The target is UMP-CMP kinase from Protostomia.

Target sequence: MAKPKVIFVLGAPGAGKGTQCQKIVDNFGYVHLSAGDLLREERAKPDSKYGELIETYIREGKIVPVEITCSLLENAMKKSGKEKFLIDGFPRNQNNLDGWNKTLADNVKLLFVLFFDCPKEVCVDRCLGRGAAGSGRSDDNMQSLEKRFNTFTQETQPIVKYYEERGLVRNIDATKAPEDVFGRVKEVFTEVEAGGDF

Starting minibinder: SEEERERERVEGILEMFEKEIRDIEDEYLDGEISKEEMLQRMKNIFKHFVKVIKNSIFFEEYYEKGKKFYDEVVSKFLNQ

Modelled complex:
């Protein structure tokens, strides 16, 4: 089996990544993998050695080692029997990037990073509006959203820049309605499926 | 109907709440925030969720759904 083909999907909270990933799956047959979901699923399995290890790290108040996350991603790709993957929400920070590069990068073909580019104001509006029909903000809710966006800016944006400097980023203007955003995404993936790198 | 629109509104609020809790959990598990910060943010998000739905005719139903989800997530980090 040829090396798995991988696309990283990145974007700030509220950028619409999840909606777009589903549309890509439906139209192009990629397998959607979320690192967070894989960790949660593994924790839920009876008799999982990785699940037990993850629970031990959580119980001890320790960060789950990136090697576990990378192993879960690799295992999911192998078990699928498929060749084309969207990896959502990973790498999110330098530790993720270092772990990926150390353990898994040589065993896959990274095609590109699909980056959903969305200004803070639009992302915040979407998070607040999606959670409540015009409920607005509270001081606590705004602080939480600001911290999440700041984390993205501080931790994930440098990862996007790392790949951009290597010519691997496909930037998507995520400020439009979901169908318009998908129009641009579809153009990118149609070119990929036609055999062009871009 | 008006009731169907209100149920859709409250269902959307629950879904966003659950996603936000999971996003915060992921930040902790990935080392981006401390356990204390995670638990405090989750508590604040739950309080906001309750505040937004408290006047809905579906309050009891969706409060129980949100509380169950919140307690299940948080309990994994409190009993170390």
């Amino acid at each position: 089996m040829a090396k798995p083909k991988v696309i990283f999907v990145l974007g700030a909270p509220g950028a619409g990544k999840g909606t777009q990933c589903q549309k890509i799956v439906d139209n192009f047959g990629y397998v959607h993998l979320s690192a967070g979901d894989l960790l949660r699923e593994e924790r839920a399995k009876p008799d999982s050695k990785y699940g037990e290890l993850i629970e031990t790290y959580i119980r001890e108040g320790k960060i789950v080692p990136v090697e576990i996350t990378c192993s879960l991603l690799e295992n999911a790709m192998k078990k699928s029997g498929k060749e084309k993957f969207l990896i959502d929400g990973f790498p999110r920070n330098q530790n993720n990037l270092d772990g990926w590069n150390k353990t898994l990068a040589d065993n896959v073909k990274l095609l590109f990073v699909l980056f959903f580019d969305c200004p803070k104001e639009v992302c915040v509006d979407r998070c607040l509006g999606r959670g409540a029909a015009g409920s607005g903000r509270s001081d606590d809710n705004m602080q939480s959203l600001e911290k999440r966006f700041n984390t993205f800016t501080q931790e994930t944006q440098p990862i996007v820049k790392y790949y951009e400097e290597r010519g691997l980023v496909r930037n998507i203007d995520a400020t439009k309605a979901p169908e318009d955003v998908f129009g641009r995404v579809k153009e990118v993936f149609t070119e990929v499926e036609a055999g062009g790198d871009f | 109907s008006e009731e169907e629109r209100e149920r859709e509104r409250v269902e959307g609020i629950l879904e966003m709440f659950e996603k936000e809790i999971r996003d915060i959990e992921d930040e902790y598990l990935d080392g981006e925030i401390s356990k204390e910060e995670m638990l405090q943010r989750m508590k604040n998000i739950f309080k906001h969720f309750v505040k937004v739905i408290k006047n809905s005719i579906f309050f009891e139903e969706y409060y129980e759904k949100g509380k169950k989800f919140y307690d299940e997530v948080v309990s994994k980090f409190l009993n170390q």

All structures and changes in binding described here are computed predictions, and none has been measured.

Round 1 makes the substitution p.Glu37Asn in the binder's second helix, and it comes out behind the starting design in the prediction. A negative side chain becomes a shorter, neutral one, but neither design can be placed reliably on the target, so contacts cannot explain the loss. The start remains the parent, the best design so far, on which the next substitution is made.

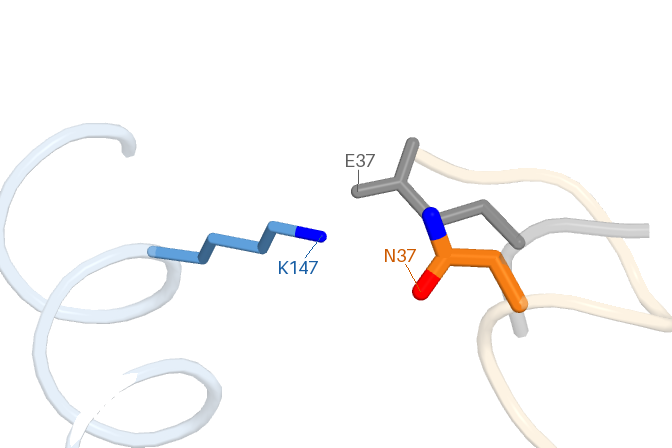
The p.Glu37Asn site with target Lys147, showing the old side chain in gray, the new one in orange and the target residue in blue. These views use one predicted model apiece and draw its polar contacts as dashes; the description keeps to bonds found in a majority of the models.

Round 2, p.His48Asn, finishes about level with the parent in the prediction. A small amide replaces the imidazole ring on helix 2, and the binder's position stays uncertain. His48 is retained.

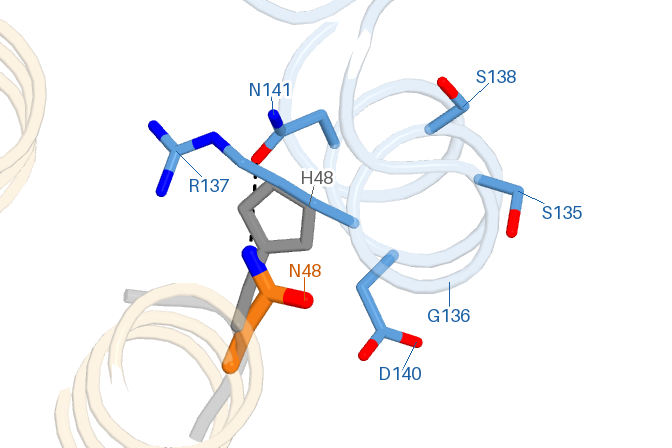
Binder p.His48Asn with target Ser135 to Ser138, Asp140 and Asn141.

In round 3, p.Phe77Ile is expected to reduce affinity. Helix 3 trades an aromatic ring for a smaller, branched side chain. The ring may pack better, although no dependable model of either complex is available to show this. Phe77 stays.

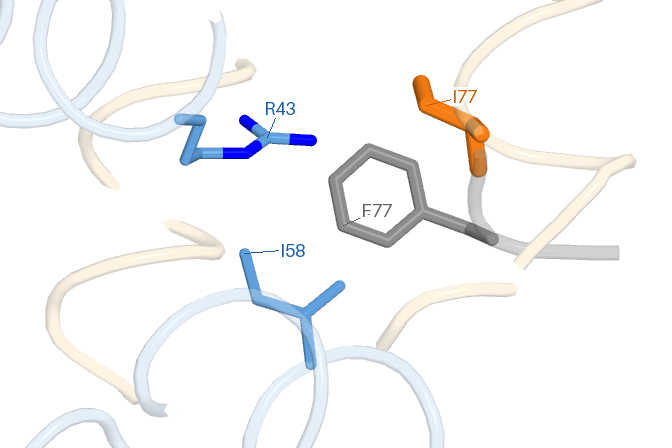
Binder p.Phe77Ile with target Arg43 and Ile58.

Round 4 tries p.Lys76Arg, with little change in predicted affinity. This helix 3 position keeps its positive charge, the binding geometry remains unresolved, and the parent stands.

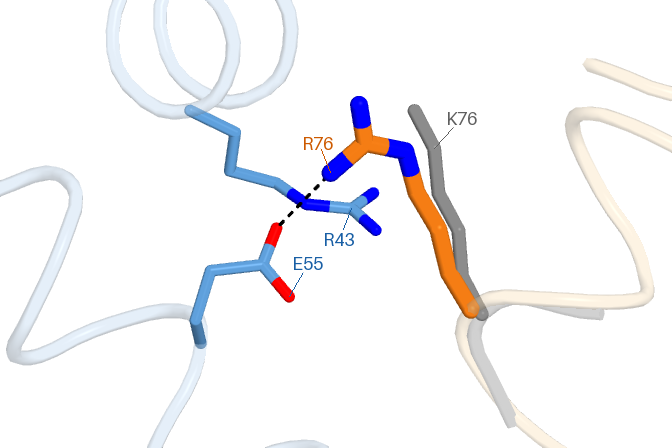
Binder p.Lys76Arg with target Arg43 and Glu55.

Round 5 brings p.Arg41Tyr, which is predicted to stabilize the complex. The binder now takes up a well-defined position, with Tyr41 on helix 2 lying against target Ser144, Lys147 and Arg148. Arginine would probably be repelled by this positive patch, whereas a neutral ring can rest along the hydrocarbon stems of lysine and arginine. This variant becomes the parent.

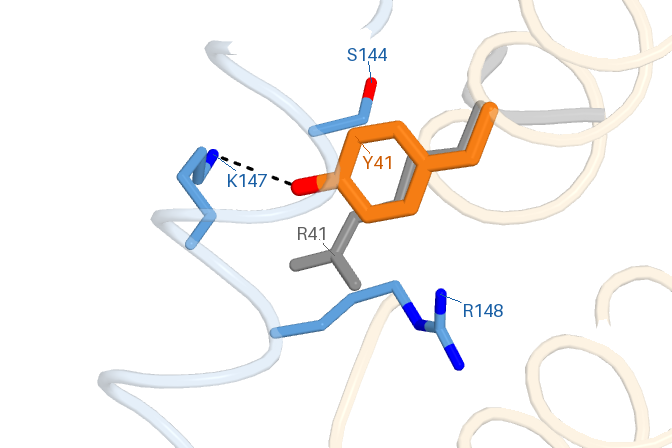
Binder p.Arg41Tyr with target Ser144, Lys147 and Arg148.

In round 6, p.Asp23Leu leaves expected affinity about where it was. Either side chain at this helix 1 position only grazes target Arg148. Elsewhere, binder Leu29 gains a backbone hydrogen bond to target Val64, and binder Asp30 settles against target Arg92, without evident net benefit. The substitution is not kept.

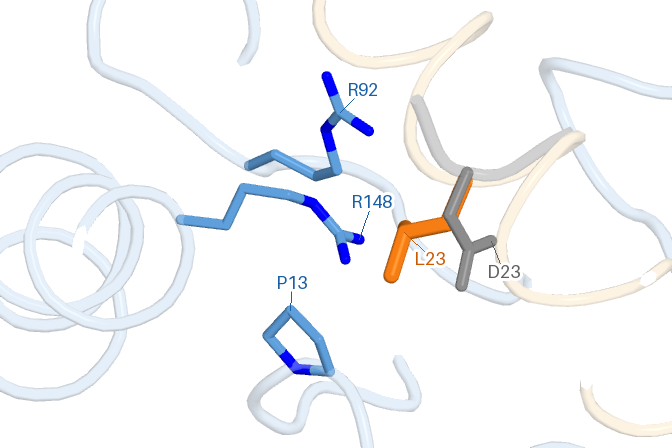
Binder p.Asp23Leu with target Pro13, Arg92 and Arg148.

Round 7, p.Leu29Met, roughly ties with the parent in the prediction. Leucine on helix 1 touches target Ile58. The more flexible methionine also reaches target Leu39, and its backbone bonds to that of target Val64. Binder Glu25, Tyr28 and His48 gain contacts too, a reminder that added contacts need not improve a design. Leu29 stays.

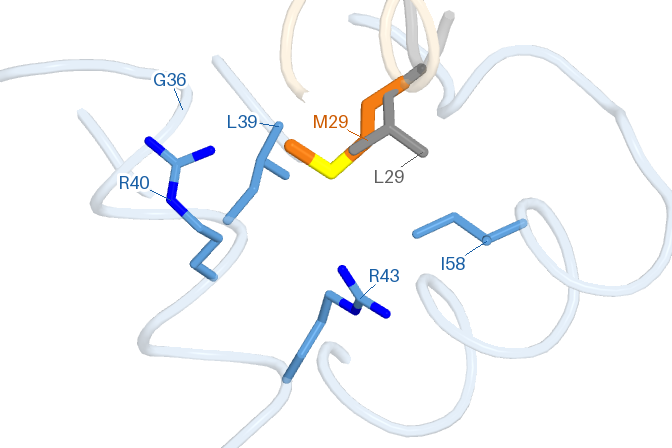
Binder p.Leu29Met with target Gly36, Leu39, Arg40, Arg43 and Ile58.

In round 8, p.Glu32Thr is expected to enhance affinity greatly. In the loop after helix 1, glutamate forms a salt bridge with target Arg92, hydrogen-bonds to Asn93 and touches Thr151. Threonine keeps a bond to target Asn93 and nestles against Arg92 and Glu155. Binder Glu27 and Asp30 also come to rest on target Arg92, and binder Leu29 on target Leu39, although Asp30 loses a hydrogen bond to target Asn93. A short, neutral residue plausibly lets the loop sit closer while avoiding repulsion from target Glu155. Thr32 is carried forward.

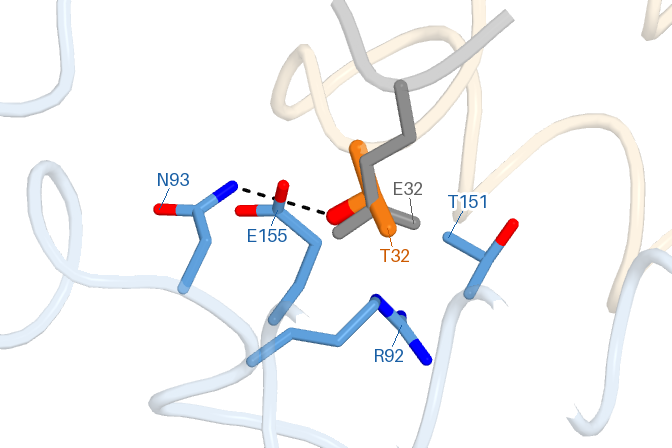
Binder p.Glu32Thr with target Arg92, Asn93, Thr151 and Glu155.

Round 9 makes p.Gln80Asn, and the predicted stability of the complex hardly moves. The binder's terminal glutamine touches target Ile58 and Arg59 and hydrogen-bonds to the Ile58 backbone. The shorter asparagine retains only the Arg59 contact, suggesting that the others contribute little. The parent is unchanged.

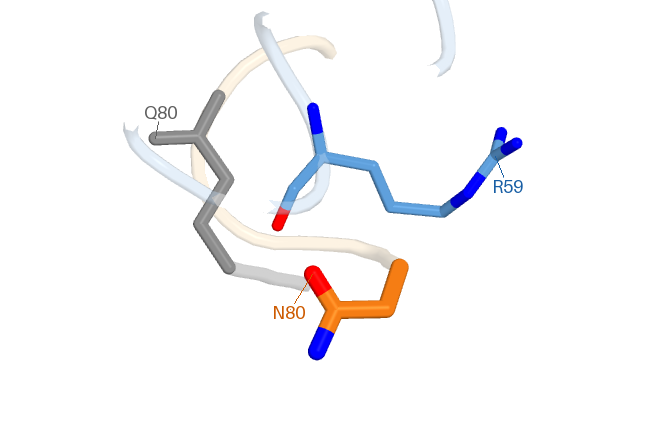
Binder p.Gln80Asn with target Arg59, the old binder superimposed on the new pose.

Round 10, p.Glu25Leu, is predicted to be about neutral. Glutamate on helix 1 forms salt bridges with target Arg40 and Arg43, while leucine merely brushes Arg43. Binder Leu29 also shifts from target Leu39 to Val64. These bridges may be worth little overall, since charged groups must shed water to pair. Glu25 remains.

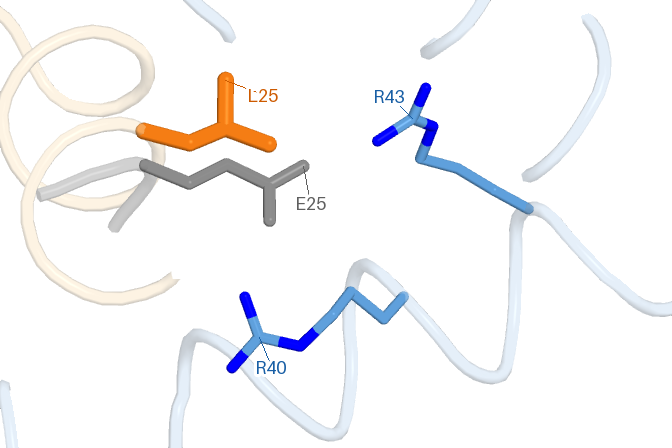
Binder p.Glu25Leu with target Arg40 and Arg43.

In round 11, p.Asp26Gln is predicted to destabilize the complex severely. Aspartate on helix 1 pairs with target Arg40, and glutamine exchanges that salt bridge for a hydrogen bond to target Ser34 and contact with Gly36. Unlike the neighboring charge, this one appears important, though the added length could also hurt. The parent keeps Asp26.

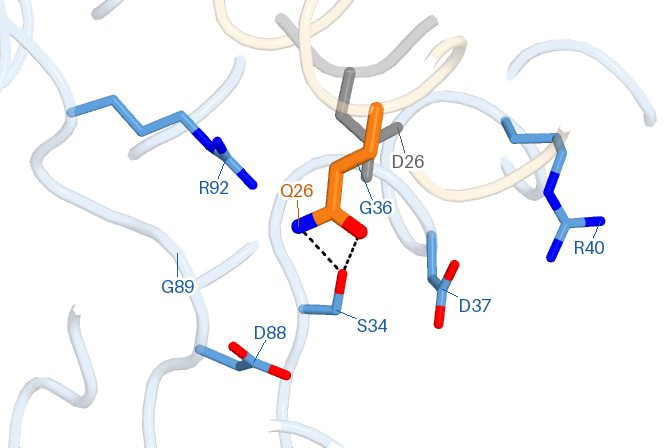
Binder p.Asp26Gln amid target residues including Ser34, Gly36, Asp37 and Arg40.

With p.Glu27Asp, round 12 comes out behind in the prediction. Glutamate on helix 1 lies along target Arg92 and forms a salt bridge with Arg148. Aspartate pairs with Arg92 instead, and binder Thr32 loses its packing against that arginine. Because the charge is unchanged, reach is the likely issue. Glu27 is retained.

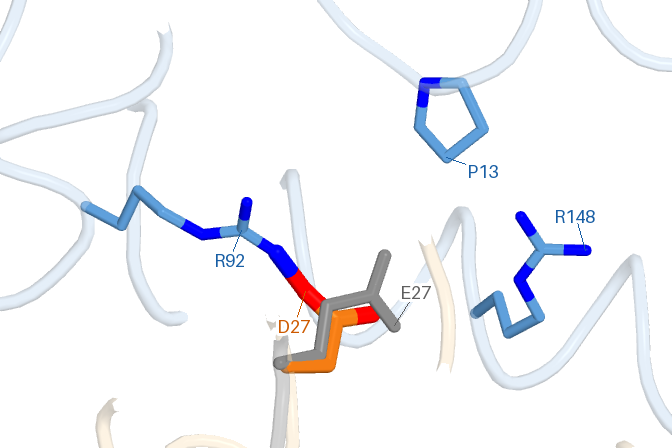
Binder p.Glu27Asp with target Pro13, Arg92 and Arg148.

Round 13 introduces p.Glu25Asp, which is expected to reduce affinity. The shorter acid keeps the salt bridge to target Arg40 but loses the one to Arg43. That alone cannot explain the result, because leucine gives up both at no clear cost. Aspartate favors helices less than glutamate or leucine does, so a less stable helix 1 would fit both rounds. The substitution is dropped.

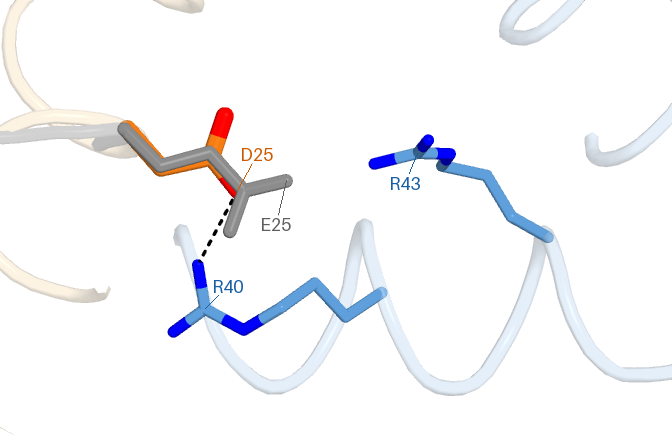
Binder p.Glu25Asp with target Arg40 and Arg43.

In round 14, p.Asp30Gly comes out ahead in the prediction. Aspartate, at the end of helix 1, leans on target Arg92, forms a salt bridge with it and bonds through its backbone to Asn93. Glycine instead makes a backbone hydrogen bond to target Asn96. The helix's other contacts shift as well: binder Glu25, Glu27 and Tyr28 gain packing against target Arg40, Arg148 and Ile58, respectively. Meanwhile Glu25 loses its bridge to target Arg43, Glu27 leaves target Arg92, and binder Leu29 leaves target Ile58. Glycine's small size and backbone freedom may allow a better-fitting turn. Gly30 joins the parent.

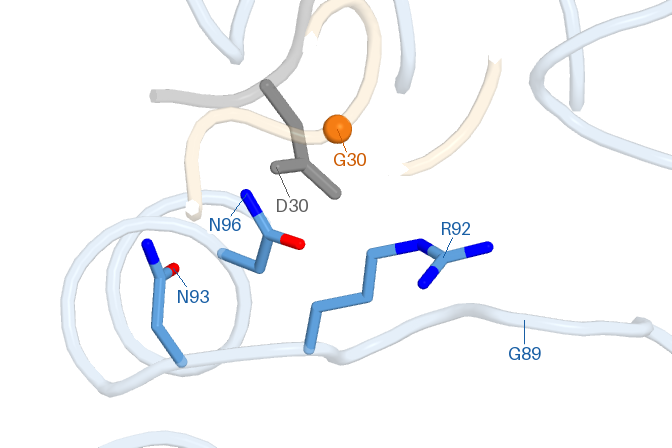
Binder p.Asp30Gly with target Gly89, Arg92, Asn93 and Asn96.

Round 15, p.Lys76Glu, makes no appreciable difference to predicted affinity. The backbone hydrogen bond to target Arg43 persists, and glutamate adds a salt bridge to the same residue. Together with round 4, this suggests that charge matters little here. Lys76 stays.

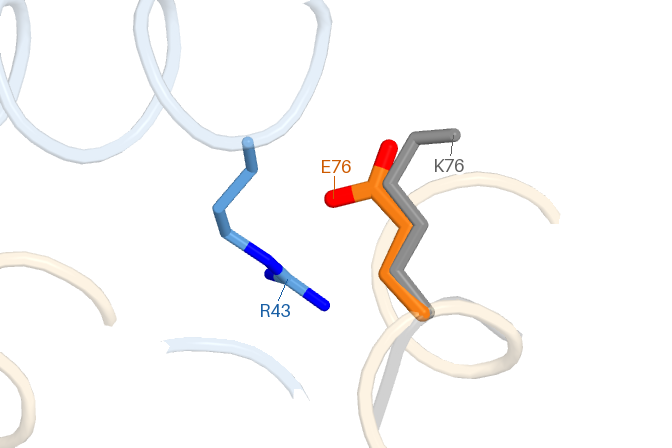
Binder p.Lys76Glu with target Arg43.

In round 16, p.Arg22Glu runs about even with the parent in the prediction. On helix 1, arginine sits against the like-charged target Arg40. Glutamate turns this into a salt bridge but lies near the negative target Asp37, perhaps trading one repulsion for another. Binder Ile45 gains contact with target Asn141, while binder Asn44 loses its bond to the backbone of target Asp140. Arg22 is kept.

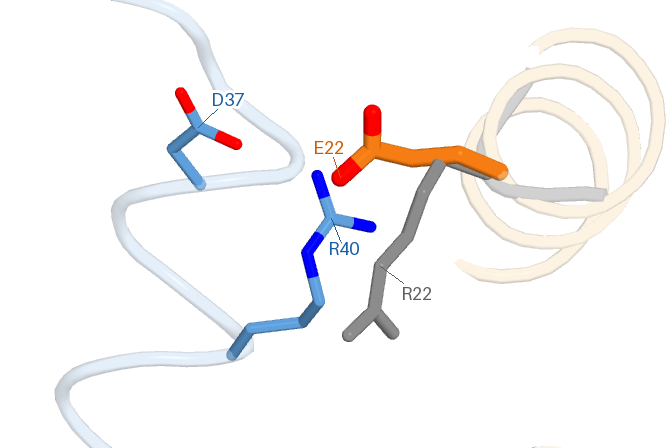
Binder p.Arg22Glu with target Asp37 and Arg40.

Round 17 tests p.Phe77Tyr, and expected affinity is essentially unchanged. The ring still rests on target Ile58 and now also meets Arg43, with an added hydrogen bond. Binder His48 gains a bond to the backbone of target Leu128, but binder Tyr28 and Lys35 lose packing against target Lys62 and Gly61, respectively. The gains and losses may cancel, and the parent stands.

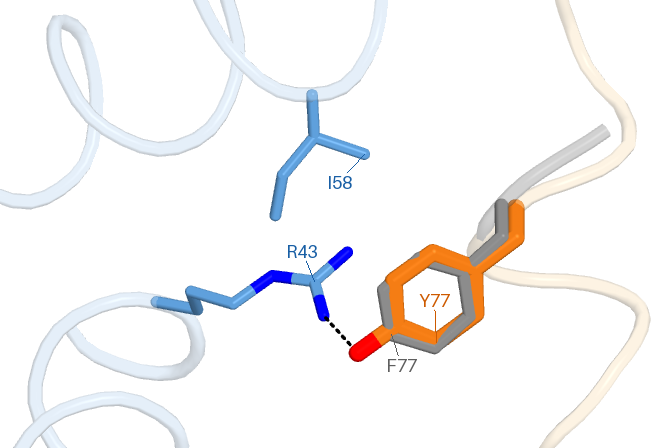
Binder p.Phe77Tyr with target Arg43 and Ile58.

The best design overall is the round 14 variant, which carries p.Asp30Gly, p.Glu32Thr and p.Arg41Tyr and comes out far ahead of the start in the prediction.

Final sequence: SEEERERERVEGILEMFEKEIRDIEDEYLGGTISKEEMLQYMKNIFKHFVKVIKNSIFFEEYYEKGKKFYDEVVSKFLNQ

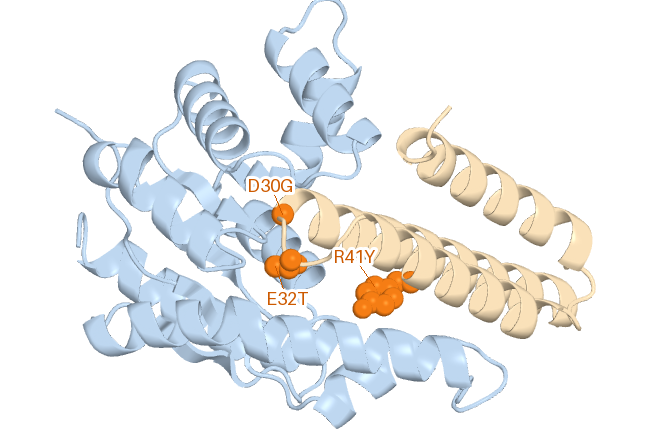
The whole final complex, with the target in pale blue, the binder in pale orange and side chains that differ from the start as orange spheres.

For this target, the predictions favor precisely placed acids on binder helix 1: aspartate at 26 to pair with target Arg40, and glutamate at 27 to reach target Arg148. Just beyond them, small neutral residues do better than acids, with glycine at 30 and especially threonine at 32 fitting the region of target Arg92, Asn93 and Asn96. Tyrosine at binder position 41 suits target Ser144, Lys147 and Arg148, and an aromatic ring appears preferable at 77, beside target Ile58. Binder Tyr28 and Leu29 supply further modelled packing around target Ile58, Ile63 and Leu39, though Tyr28 itself is never varied.

The predictions argue against glutamine at binder position 26, shortening the glutamates at 25 or 27, and arginine at 41. Asparagine at 37 and isoleucine at 77 also fall behind, for less certain reasons. Positions 22, 23, 29, 48, 76 and 80 tolerate the substitutions tried. Although this target surface is rich in arginine, an extra salt bridge is no guarantee of better predicted binding, and side-chain length and local fit appear to matter as much as charge.